# Antibody replacements against a Paenibacillus PqqD family protein

The target is a PqqD family protein from an unclassified Paenibacillus: MKNKINKHLIVYEEDEEIILLNLVDNKFFALDFISSIFWKQINLEKENKEIVDYISKQFEVTKEQVQKDLEIFLRDLKKSGVIITE

The starting antibody Fv, with heavy (H:) and light (L:) chains each numbered sequentially: VH: QVQLVQSGGEVKKPGASVKVSCKASGYPLLFMKVSWVRQAPGQGLEWMGWIRGINGKTNYEQKFQGRVTMTTDTSTGTAYMELRSLTSDDTAVYYCARGGNSASRDLSPRFIVVWGQGTTVTVSS VL: DIQLTQSPDSLAVSLGERATINCKSSQSLLYPIVQKYSLAWYQQKPGQPPKLLIYWASNRFSGVPDRFSGSGSGTDFTLTISSLQAEDVAVYYCQQPLEYPFTFGGGTKVDIK

Backbone model:
């Protein structure tokens, strides 16, 4: 499963935490540290399985926990139109 | 649900040190930025600093720089705050806390959403 | 350092009446990238840790009753409890997480008259 980023965003990063400003509706997402890593992986055009495997291995966290967090993250971004999943 | 459970109250003499623990459950401490906030009797809240679990990066309020050490033990899911060279002015309830940890829209990690129950530290001779 | 001054220090309000708490910052709390004010309100009941009520000056946190609202801009902010309930007896703190060190207001104690 591959995610496509809506190109109408300003990306701002402070203290390793990202804010995404959606220029279409002027709404924003304030990402915590792990969500900021998810975002960076999505920008590298990684598939969901690749993101889960990378983070689970890199941080020694179960794939189940990462999968759950990623699903919530992607759902929220898709609902807002920040990403499109096909 | 995410919970922060702190160690019990302590009585210390001036000049001693105290180390307060904060055990996280329901979400990996590794992914948290843990803040420490204290409240002296009859007074307001005072931010002491934070520590990021993933890399141990800290940011201490200047007043505590040199006296405070914040650490994490990711294997036990526990954050620690050590305050050295205690005086009676350090008598307070000490809280660990964390900000938002999801991508839910506009809730930023800068806003504290989970607090520990507090640890009372009394410094008396 | 950004200083936050709350007023009044305490107030007593009859059940069902409006309570208004003010917080004044020594400088603008505008976070320019998102055009929101970096200001939070916390409620602290006796013997309990604080709880988040309002973030970004006006956004109600999940589970917070509709009677709580935040407003303001620039340096002047207000927490309003539109119809005070018995369980709202607490101390209320504003906080700015815009610039280090993050600072709190001195608190406002709300009691029932």
């Amino acid at each position: 499963m591959k995610n496509k980023i809506n190109k109408h965003l300003i990306v701002y990063e402070e203290d390793e935490e990202i804010i995404l400003l959606n220029l279409v509706d002027n709404k924003f997402f304030a990402l915590d540290f792990i969500s900021s890593i998810f975002w960076k992986q999505i920008n590298l055009e990684k598939e969901n399985k690749e993101i889960v495997d990378y983070i689970s291995k890199q941080f020694e966290v179960t794939k189940e926990q990462v999968q759950k967090d990623l699903e919530i993250f992607l759902r929220d971004l898709k609902k807002s139109g920040v990403i499109i999943t096909e | 649900q995410v919970q922060l459970v702190q160690s019990g109250g302590e009585v210390k003499k001036p000049g001693a040190s105290v180390k307060v623990s904060c055990k996280a459950s329901g979400y990996p401490l590794l992914f948290m930025k843990v803040s420490w906030v204290r409240q002296a009797p009859g007074q307001g809240l005072e931010w002491m600093g934070w520590i990021r679990g993933i890399n141990g990066k800290t940011n201490y309020e200047q007043k505590f720089q040199g006296r405070v050490t914040m650490t994490t033990d990711t294997s036990t899911g526990t954050a620690y705050m050590e305050l050295r060279s205690l005086t009676s002015d350090d008598t307070a309830v000490y809280y660990c806390a964390r900000g938002g940890n999801s991508a839910s829209r506009d809730l930023s990690p800068r806003f504290i959403v989970v607090w520990g129950q507090g640890t009372t530290v009394t410094v008396s001779s | 350092d950004i200083q936050l001054t709350q007023s009044p220090d305490s107030l007593a309000v009859s059940l069902g009446e409006r309570a208004t708490i003010n917080c004044k910052s020594s400088q603008s709390l505008l976070y320019p990238i998102v055009q929101k004010y970096s200001l939070a309100w916390y409620q602290q009941k006796p013997g309990q840790p604080p709880k988040l009520l309002i973030y970004w000056a006006s956004n109600r946190f999940s589970g917070v009753p509709d009677r709580f609202s935040g407003s303001g801009s620039g340096t002047d902010f207000t927490l309003t409890i539109s119809s005070l309930q018995a369980e709202d007896v607490a101390v209320y703190y504003c906080q700015q997480p815009l610039e280090y060190p993050f600072t709190f207001g001195g608190g406002t104690k709300v009691d029932i008259k």

All structures and binding effects here are computed predictions, not measurements.

## H:R105I and L:V34W

Q: H:Arg105 rests on Phe29 and L:Val34 on Phe28 (unprefixed residues are the target's). How do isoleucine and tryptophan compare?

A: Predicted affinity falls, so the starting antibody remains the working design. H:Ile105 adds Phe73, Asp76 and a backbone hydrogen bond with Ala30, while L:Trp34 adds Ile19. These extra contacts leave the drop unexplained.

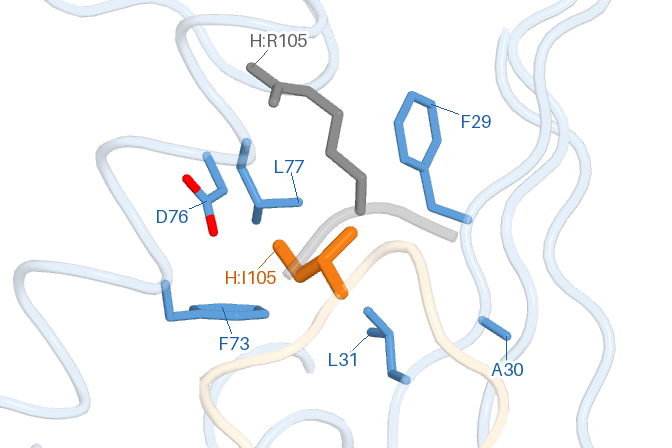
H:R105I near Phe29, Phe73 and Asp76, old binder overlaid on the new pose, with the old side chain gray, the new orange and the target blue. Each close-up shows one of several predicted models, with close polar atoms joined by dashes; the description keeps to bonds found in a majority of the models.

## H:I54A and H:D106E

Q: H:Ile54, in CDR-H2, lies against Phe33 and Phe59, and H:Asp106, in CDR-H3, against Phe28. What if the first shrinks and the second lengthens?

A: Predicted affinity rises, and this becomes the working design. Both keep their partners. Alanine may fit the two helical phenylalanines more comfortably, though either replacement could be responsible.

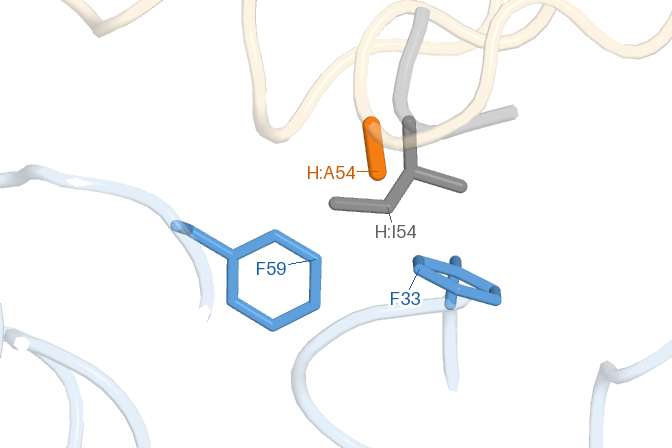
H:I54A beside Phe33 and Phe59.

## H:A54Q and H:E106V

Q: H:Ala54 meets Phe33 and Phe59, and H:Glu106 meets Phe28. What do glutamine and valine do there?

A: Predicted affinity falls sharply, and the candidate is dropped. H:Gln54 retains both contacts, but H:Val106 only grazes Phe28. A polar amide against aromatic rings could be costly, as could losing glutamate's reach or charge.

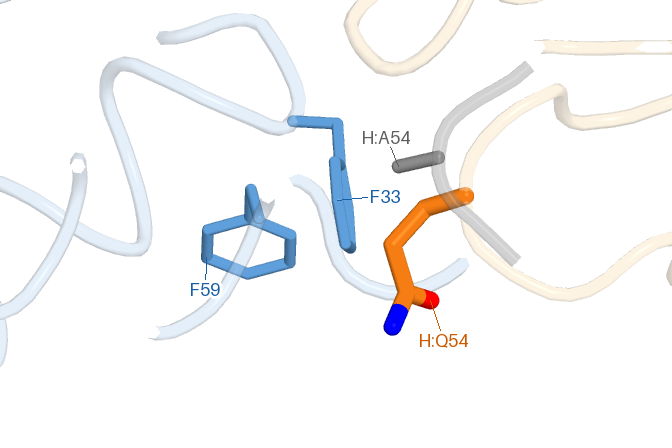
H:A54Q with Phe33 and Phe59.

## H:R105M and L:Y31F

Q: H:Arg105 now brushes Phe28, Phe29 and Ala30, while L:Tyr31 hydrogen-bonds to Glu14 and touches Ile19. What happens with less polar side chains?

A: Predicted affinity is about the same, so the working design stands. H:Met105 makes only glancing contact. L:Phe31 loses the hydrogen bond but packs against Tyr12 and Ile19, perhaps an even trade.

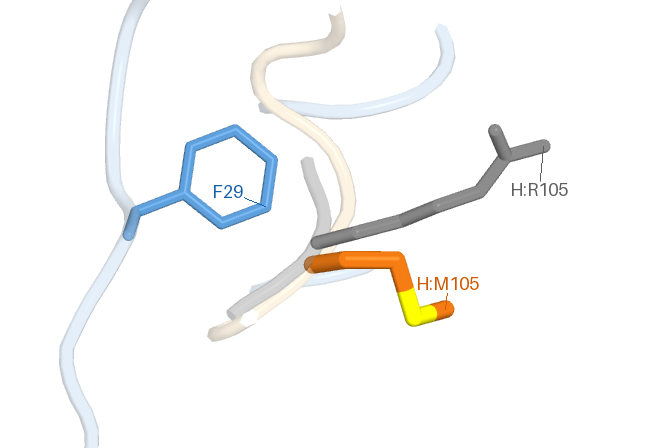
H:R105M next to Phe29.

## H:E106N and H:P109Y

Q: H:Glu106 leans on Phe28, and H:Pro109 nestles against Glu17, Ala30, Leu31 and Asp32. How do asparagine and tyrosine fare?

A: Predicted affinity is lower, and neither is kept. H:Asn106 still reaches Phe28, but H:Tyr109 retains only Glu17. Proline's compact ring probably suits this spot and may help shape CDR-H3.

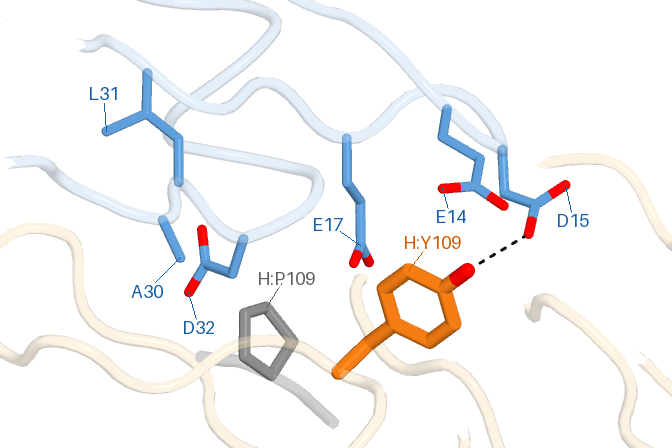
H:P109Y near Glu17, Ala30, Leu31 and Asp32.

## H:R105Q and H:E106D

Q: H:Arg105 skims the strand from Phe28 to Ala30, and H:Glu106 contacts Phe28. What comes of shortening both?

A: Predicted affinity holds steady, and the working design stays. H:Gln105 settles on Phe29, while H:Asp106 forms a backbone-to-backbone hydrogen bond with Phe28. Either acid seems tolerable at H:106.

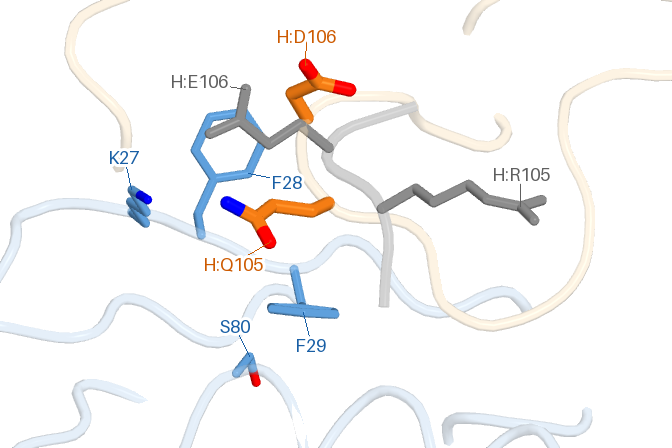
H:R105Q and H:E106D along Phe28 and Phe29.

## H:N55Y and H:N101W

Q: H:Asn55 hydrogen-bonds to Glu16, and H:Asn101 hardly reaches Asp32. What do aromatic rings change?

A: Predicted affinity barely moves, so neither is adopted. H:Tyr55 trades Glu16 for a hydrogen bond to Gln58 and packing on Phe59, while H:Trp101 lies against Asp32. The new contacts may merely offset the lost one.

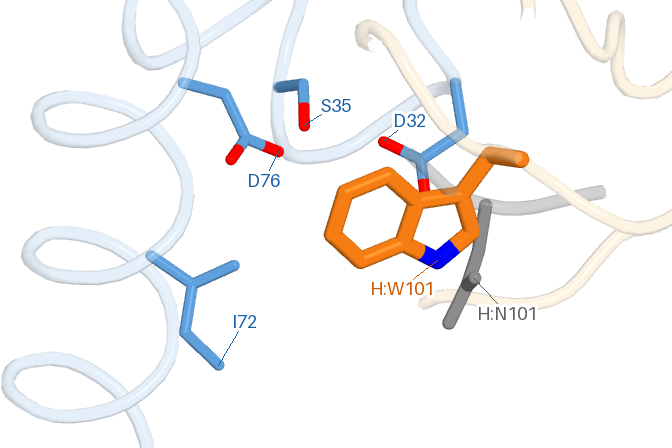
H:N101W near Asp32 and Ser35.

## L:V34Y and L:Y100N

Q: L:Val34, in CDR-L1, touches Phe28, and L:Tyr100, in CDR-L3, hydrogen-bonds to Asp15. What follows from tyrosine and asparagine, respectively?

A: Predicted affinity is far lower, and the pair is discarded. The complex cannot be modelled confidently, so crowding at Phe28 and loss of the Asp15 bond are only guesses.

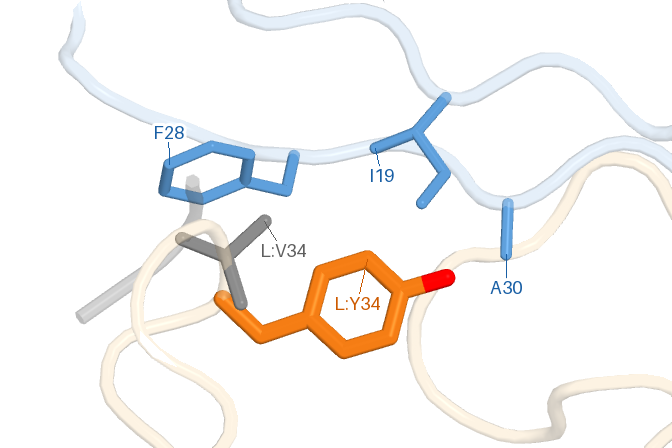
L:V34Y near Ile19, Phe28 and Ala30.

## H:L30W and H:A103Y

Q: H:Leu30 sits on Phe59 and H:Ala103 on Phe73. How does more bulk play out?

A: Predicted affinity is essentially unchanged, as is the working design. H:Trp30 adds Ile34 and Val61, and H:Tyr103 adds Phe29, Leu31, Asp76 and Leu77. Neighbours shift, however: H:Phe31 loses Val61 and H:Pro109 loses Leu31, which may cancel the gains.

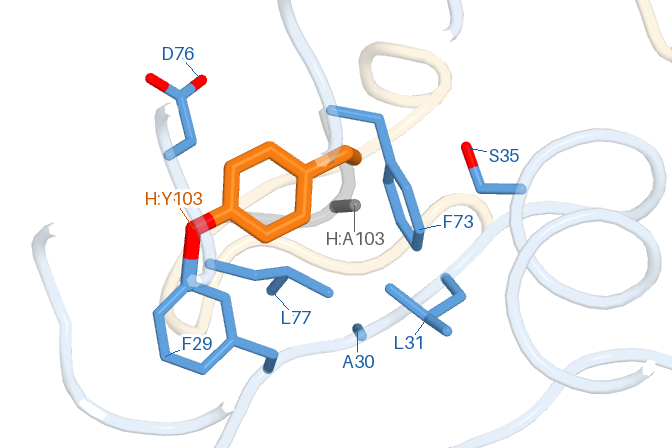
H:A103Y among Phe29, Leu31, Phe73, Asp76 and Leu77.

## H:P28K and L:Y31L

Q: H:Pro28 contacts Gln65, while L:Tyr31 engages Glu14 and Ile19. What do lysine and leucine bring?

A: With predicted affinity roughly level, both are set aside. H:Lys28 forms a salt bridge with Asp69, but L:Leu31 loses the Glu14 bond and only brushes Tyr12 and Ile19. The effects may balance.

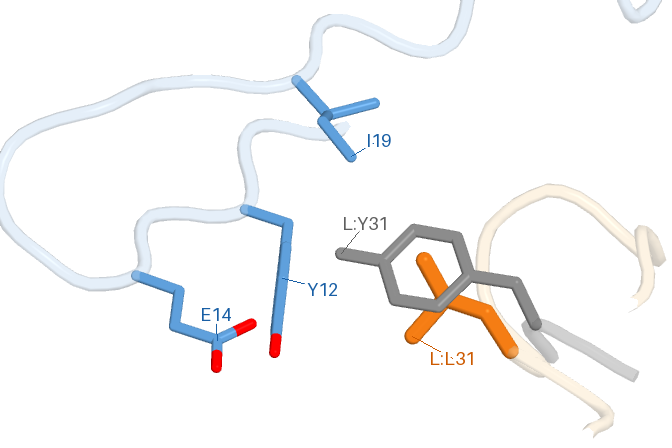
L:Y31L beside Tyr12, Glu14 and Ile19.

## H:E106H and H:R110L

Q: H:Glu106 rests against Phe28, and H:Arg110 makes a salt bridge with Glu14. What if they become histidine and leucine?

A: Predicted affinity falls, and the working design remains. Neither new residue holds a steady contact, and H:Pro109 slips off Glu17. Removing a positive charge beside the target's acidic stretch plausibly contributes.

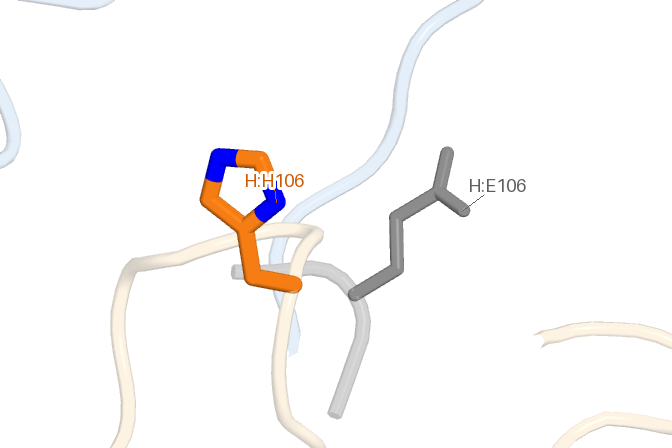
H:E106H, old binder overlaid on the new pose, with no target residue close enough to draw.

## H:S108D and L:Y100Q

Q: H:Ser108 grazes Ala30, and L:Tyr100 bonds to Asp15. How do aspartate and glutamine perform?

A: The candidate has lower predicted affinity and is dropped. L:Gln100 finds no lasting partner, H:Asp108 skims Ile19 and Ala30, H:Pro109 loses Ala30 and Leu31, and the H:Arg110 bridge to Glu14 breaks. Glutamine may lack tyrosine's reach, and the acidic target may repel aspartate.

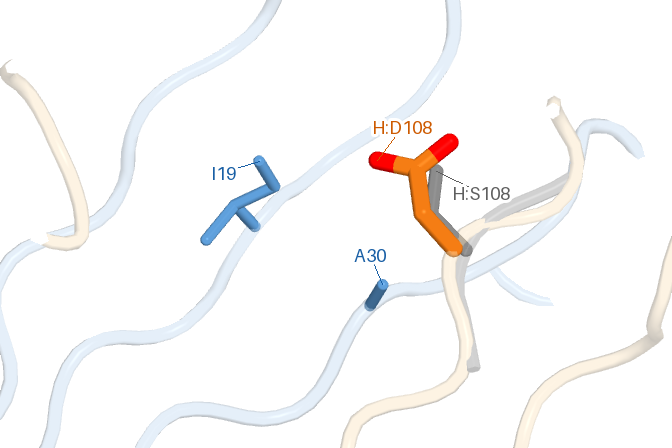
H:S108D near Ile19 and Ala30.

## H:R52N and H:S104Y

Q: H:Arg52 forms salt bridges with Glu16 and Glu17, bonds to Asp15's backbone and touches Phe33. H:Ser104 brushes Phe29. What results from asparagine and tyrosine?

A: Predicted affinity is lower, so neither carries forward. H:Asn52 manages just a hydrogen bond to Glu16, and H:Tyr104 meets Asp76. H:Lys33 loses Glu17 and L:Tyr100 loses Asp15, although CDR-H3 gains bonds to Glu17. Arginine's length and charge probably organize this network.

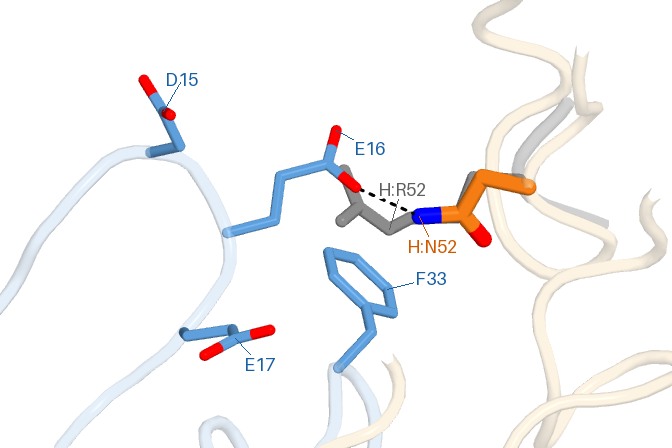
H:R52N facing Asp15, Glu16, Glu17 and Phe33.

## H:N101S and H:S102T

Q: H:Asn101 lightly touches Asp32, and H:Ser102 does likewise with Ala30. Do other small polar residues matter?

A: Predicted affinity stays about level, and the working design is retained. H:Ser101 remains marginal, while the H:Thr102 backbone hydrogen-bonds to Asp32. Serine made that bond in the starting antibody, so threonine likely adds little.

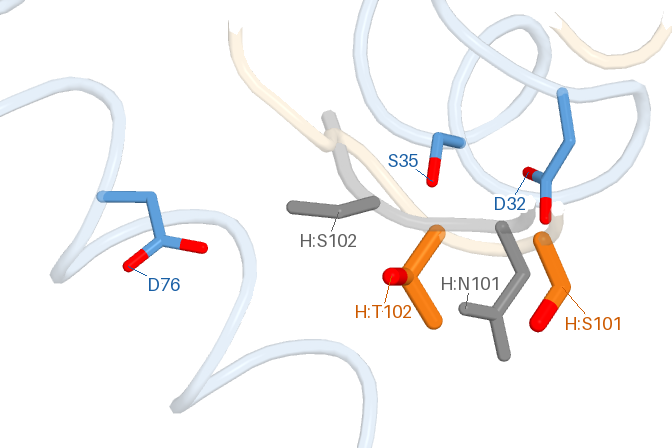
H:N101S and H:S102T near Asp32.

## H:L30V and H:R105M

Q: H:Leu30 contacts Phe59, and H:Arg105 skirts Phe28, Phe29 and Ala30. What do valine and methionine do together?

A: Predicted affinity rises sharply, making this the working design. H:Val30 keeps Phe59, and H:Met105 packs against Phe29. Across CDR-H1, H:Tyr27 gains a hydrogen bond to Asp69, H:Pro28 reaches Val61 and H:Phe31 reaches Ile55. Valine may let that loop seat more closely. H:R105M brought no gain alongside L:Y31F, but neither replacement is tested alone.

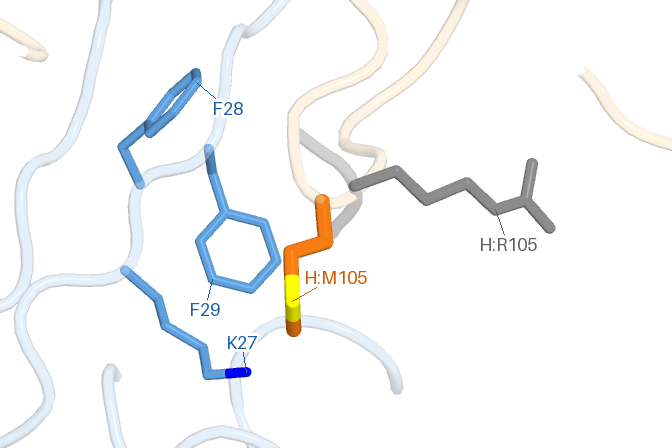
H:R105M beside Phe28 and Phe29.

## H:F31M and H:A54I

Q: H:Phe31 sits among Ile34, Ile55, Phe59 and Val61, while H:Ala54 meets Phe33 and Phe59. How do methionine and a return to isoleucine compare?

A: Predicted affinity falls, and both are rejected. H:Met31 keeps only Ile34 and Val61, while H:Ile54 retains alanine's partners. H:Pro28 loses Val61, H:Val30 loses Phe59 and H:Asn55 loses Glu16. The ring probably fills this patch better, and isoleucine may crowd it.

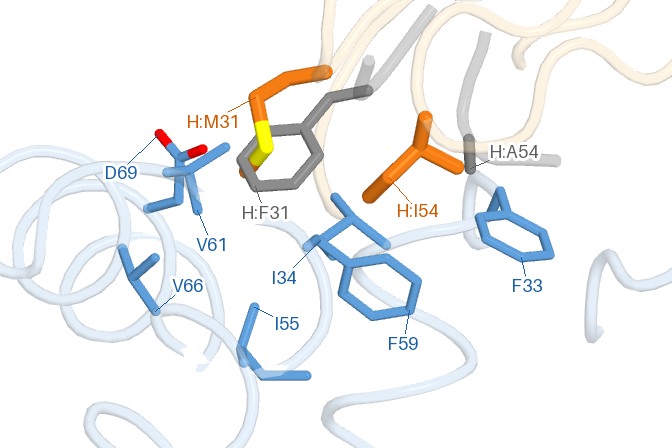
H:F31M and H:A54I among Phe33, Ile34, Ile55, Phe59 and Val61.

## The final design and what the target wants

The best design carries H:L30V, H:I54A, H:R105M and H:D106E. Its interface is confidently modelled, and its predicted affinity is far higher than at the start.

Its sequences: VH: QVQLVQSGGEVKKPGASVKVSCKASGYPLVFMKVSWVRQAPGQGLEWMGWIRGANGKTNYEQKFQGRVTMTTDTSTGTAYMELRSLTSDDTAVYYCARGGNSASMELSPRFIVVWGQGTTVTVSS VL: DIQLTQSPDSLAVSLGERATINCKSSQSLLYPIVQKYSLAWYQQKPGQPPKLLIYWASNRFSGVPDRFSGSGSGTDFTLTISSLQAEDVAVYYCQQPLEYPFTFGGGTKVDIK

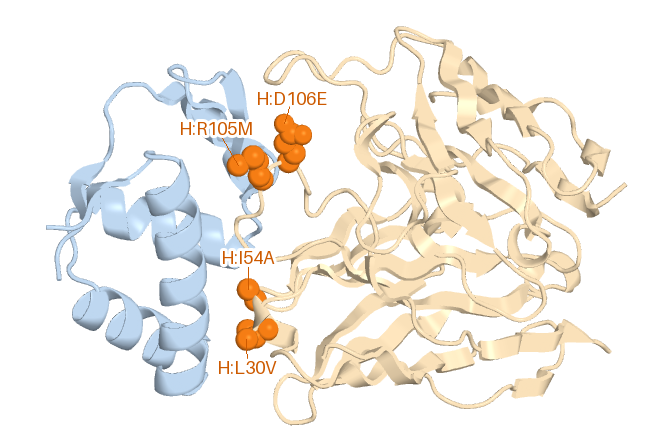
The final complex, target pale blue and binder pale orange, with changed side chains as orange spheres.

Because replacements come in pairs, individual preferences are inferences. On the hydrophobic patch of Phe33, Ile34, Ile55, Phe59 and Val61, the predictions favor an aromatic H:Phe31 supported by compact H:Val30 and H:Ala54.

Along the acidic stretch from Glu14 to Glu17, they favor positive charges and hydrogen-bond donors: H:Arg52, H:Lys33, H:Lys57, H:Arg110 and L:Tyr100. From Phe28 to Asp32, they favor H:Pro109, an acid at H:106, methionine at H:105 in the company of H:Val30, and a small L:Val34.

The predictions argue against stripping those positive charges, adding an acid at H:108, shortening L:Tyr100, or enlarging H:Ala54, H:Pro109 or L:Val34. Bulk added elsewhere often makes more contacts without raising predicted affinity.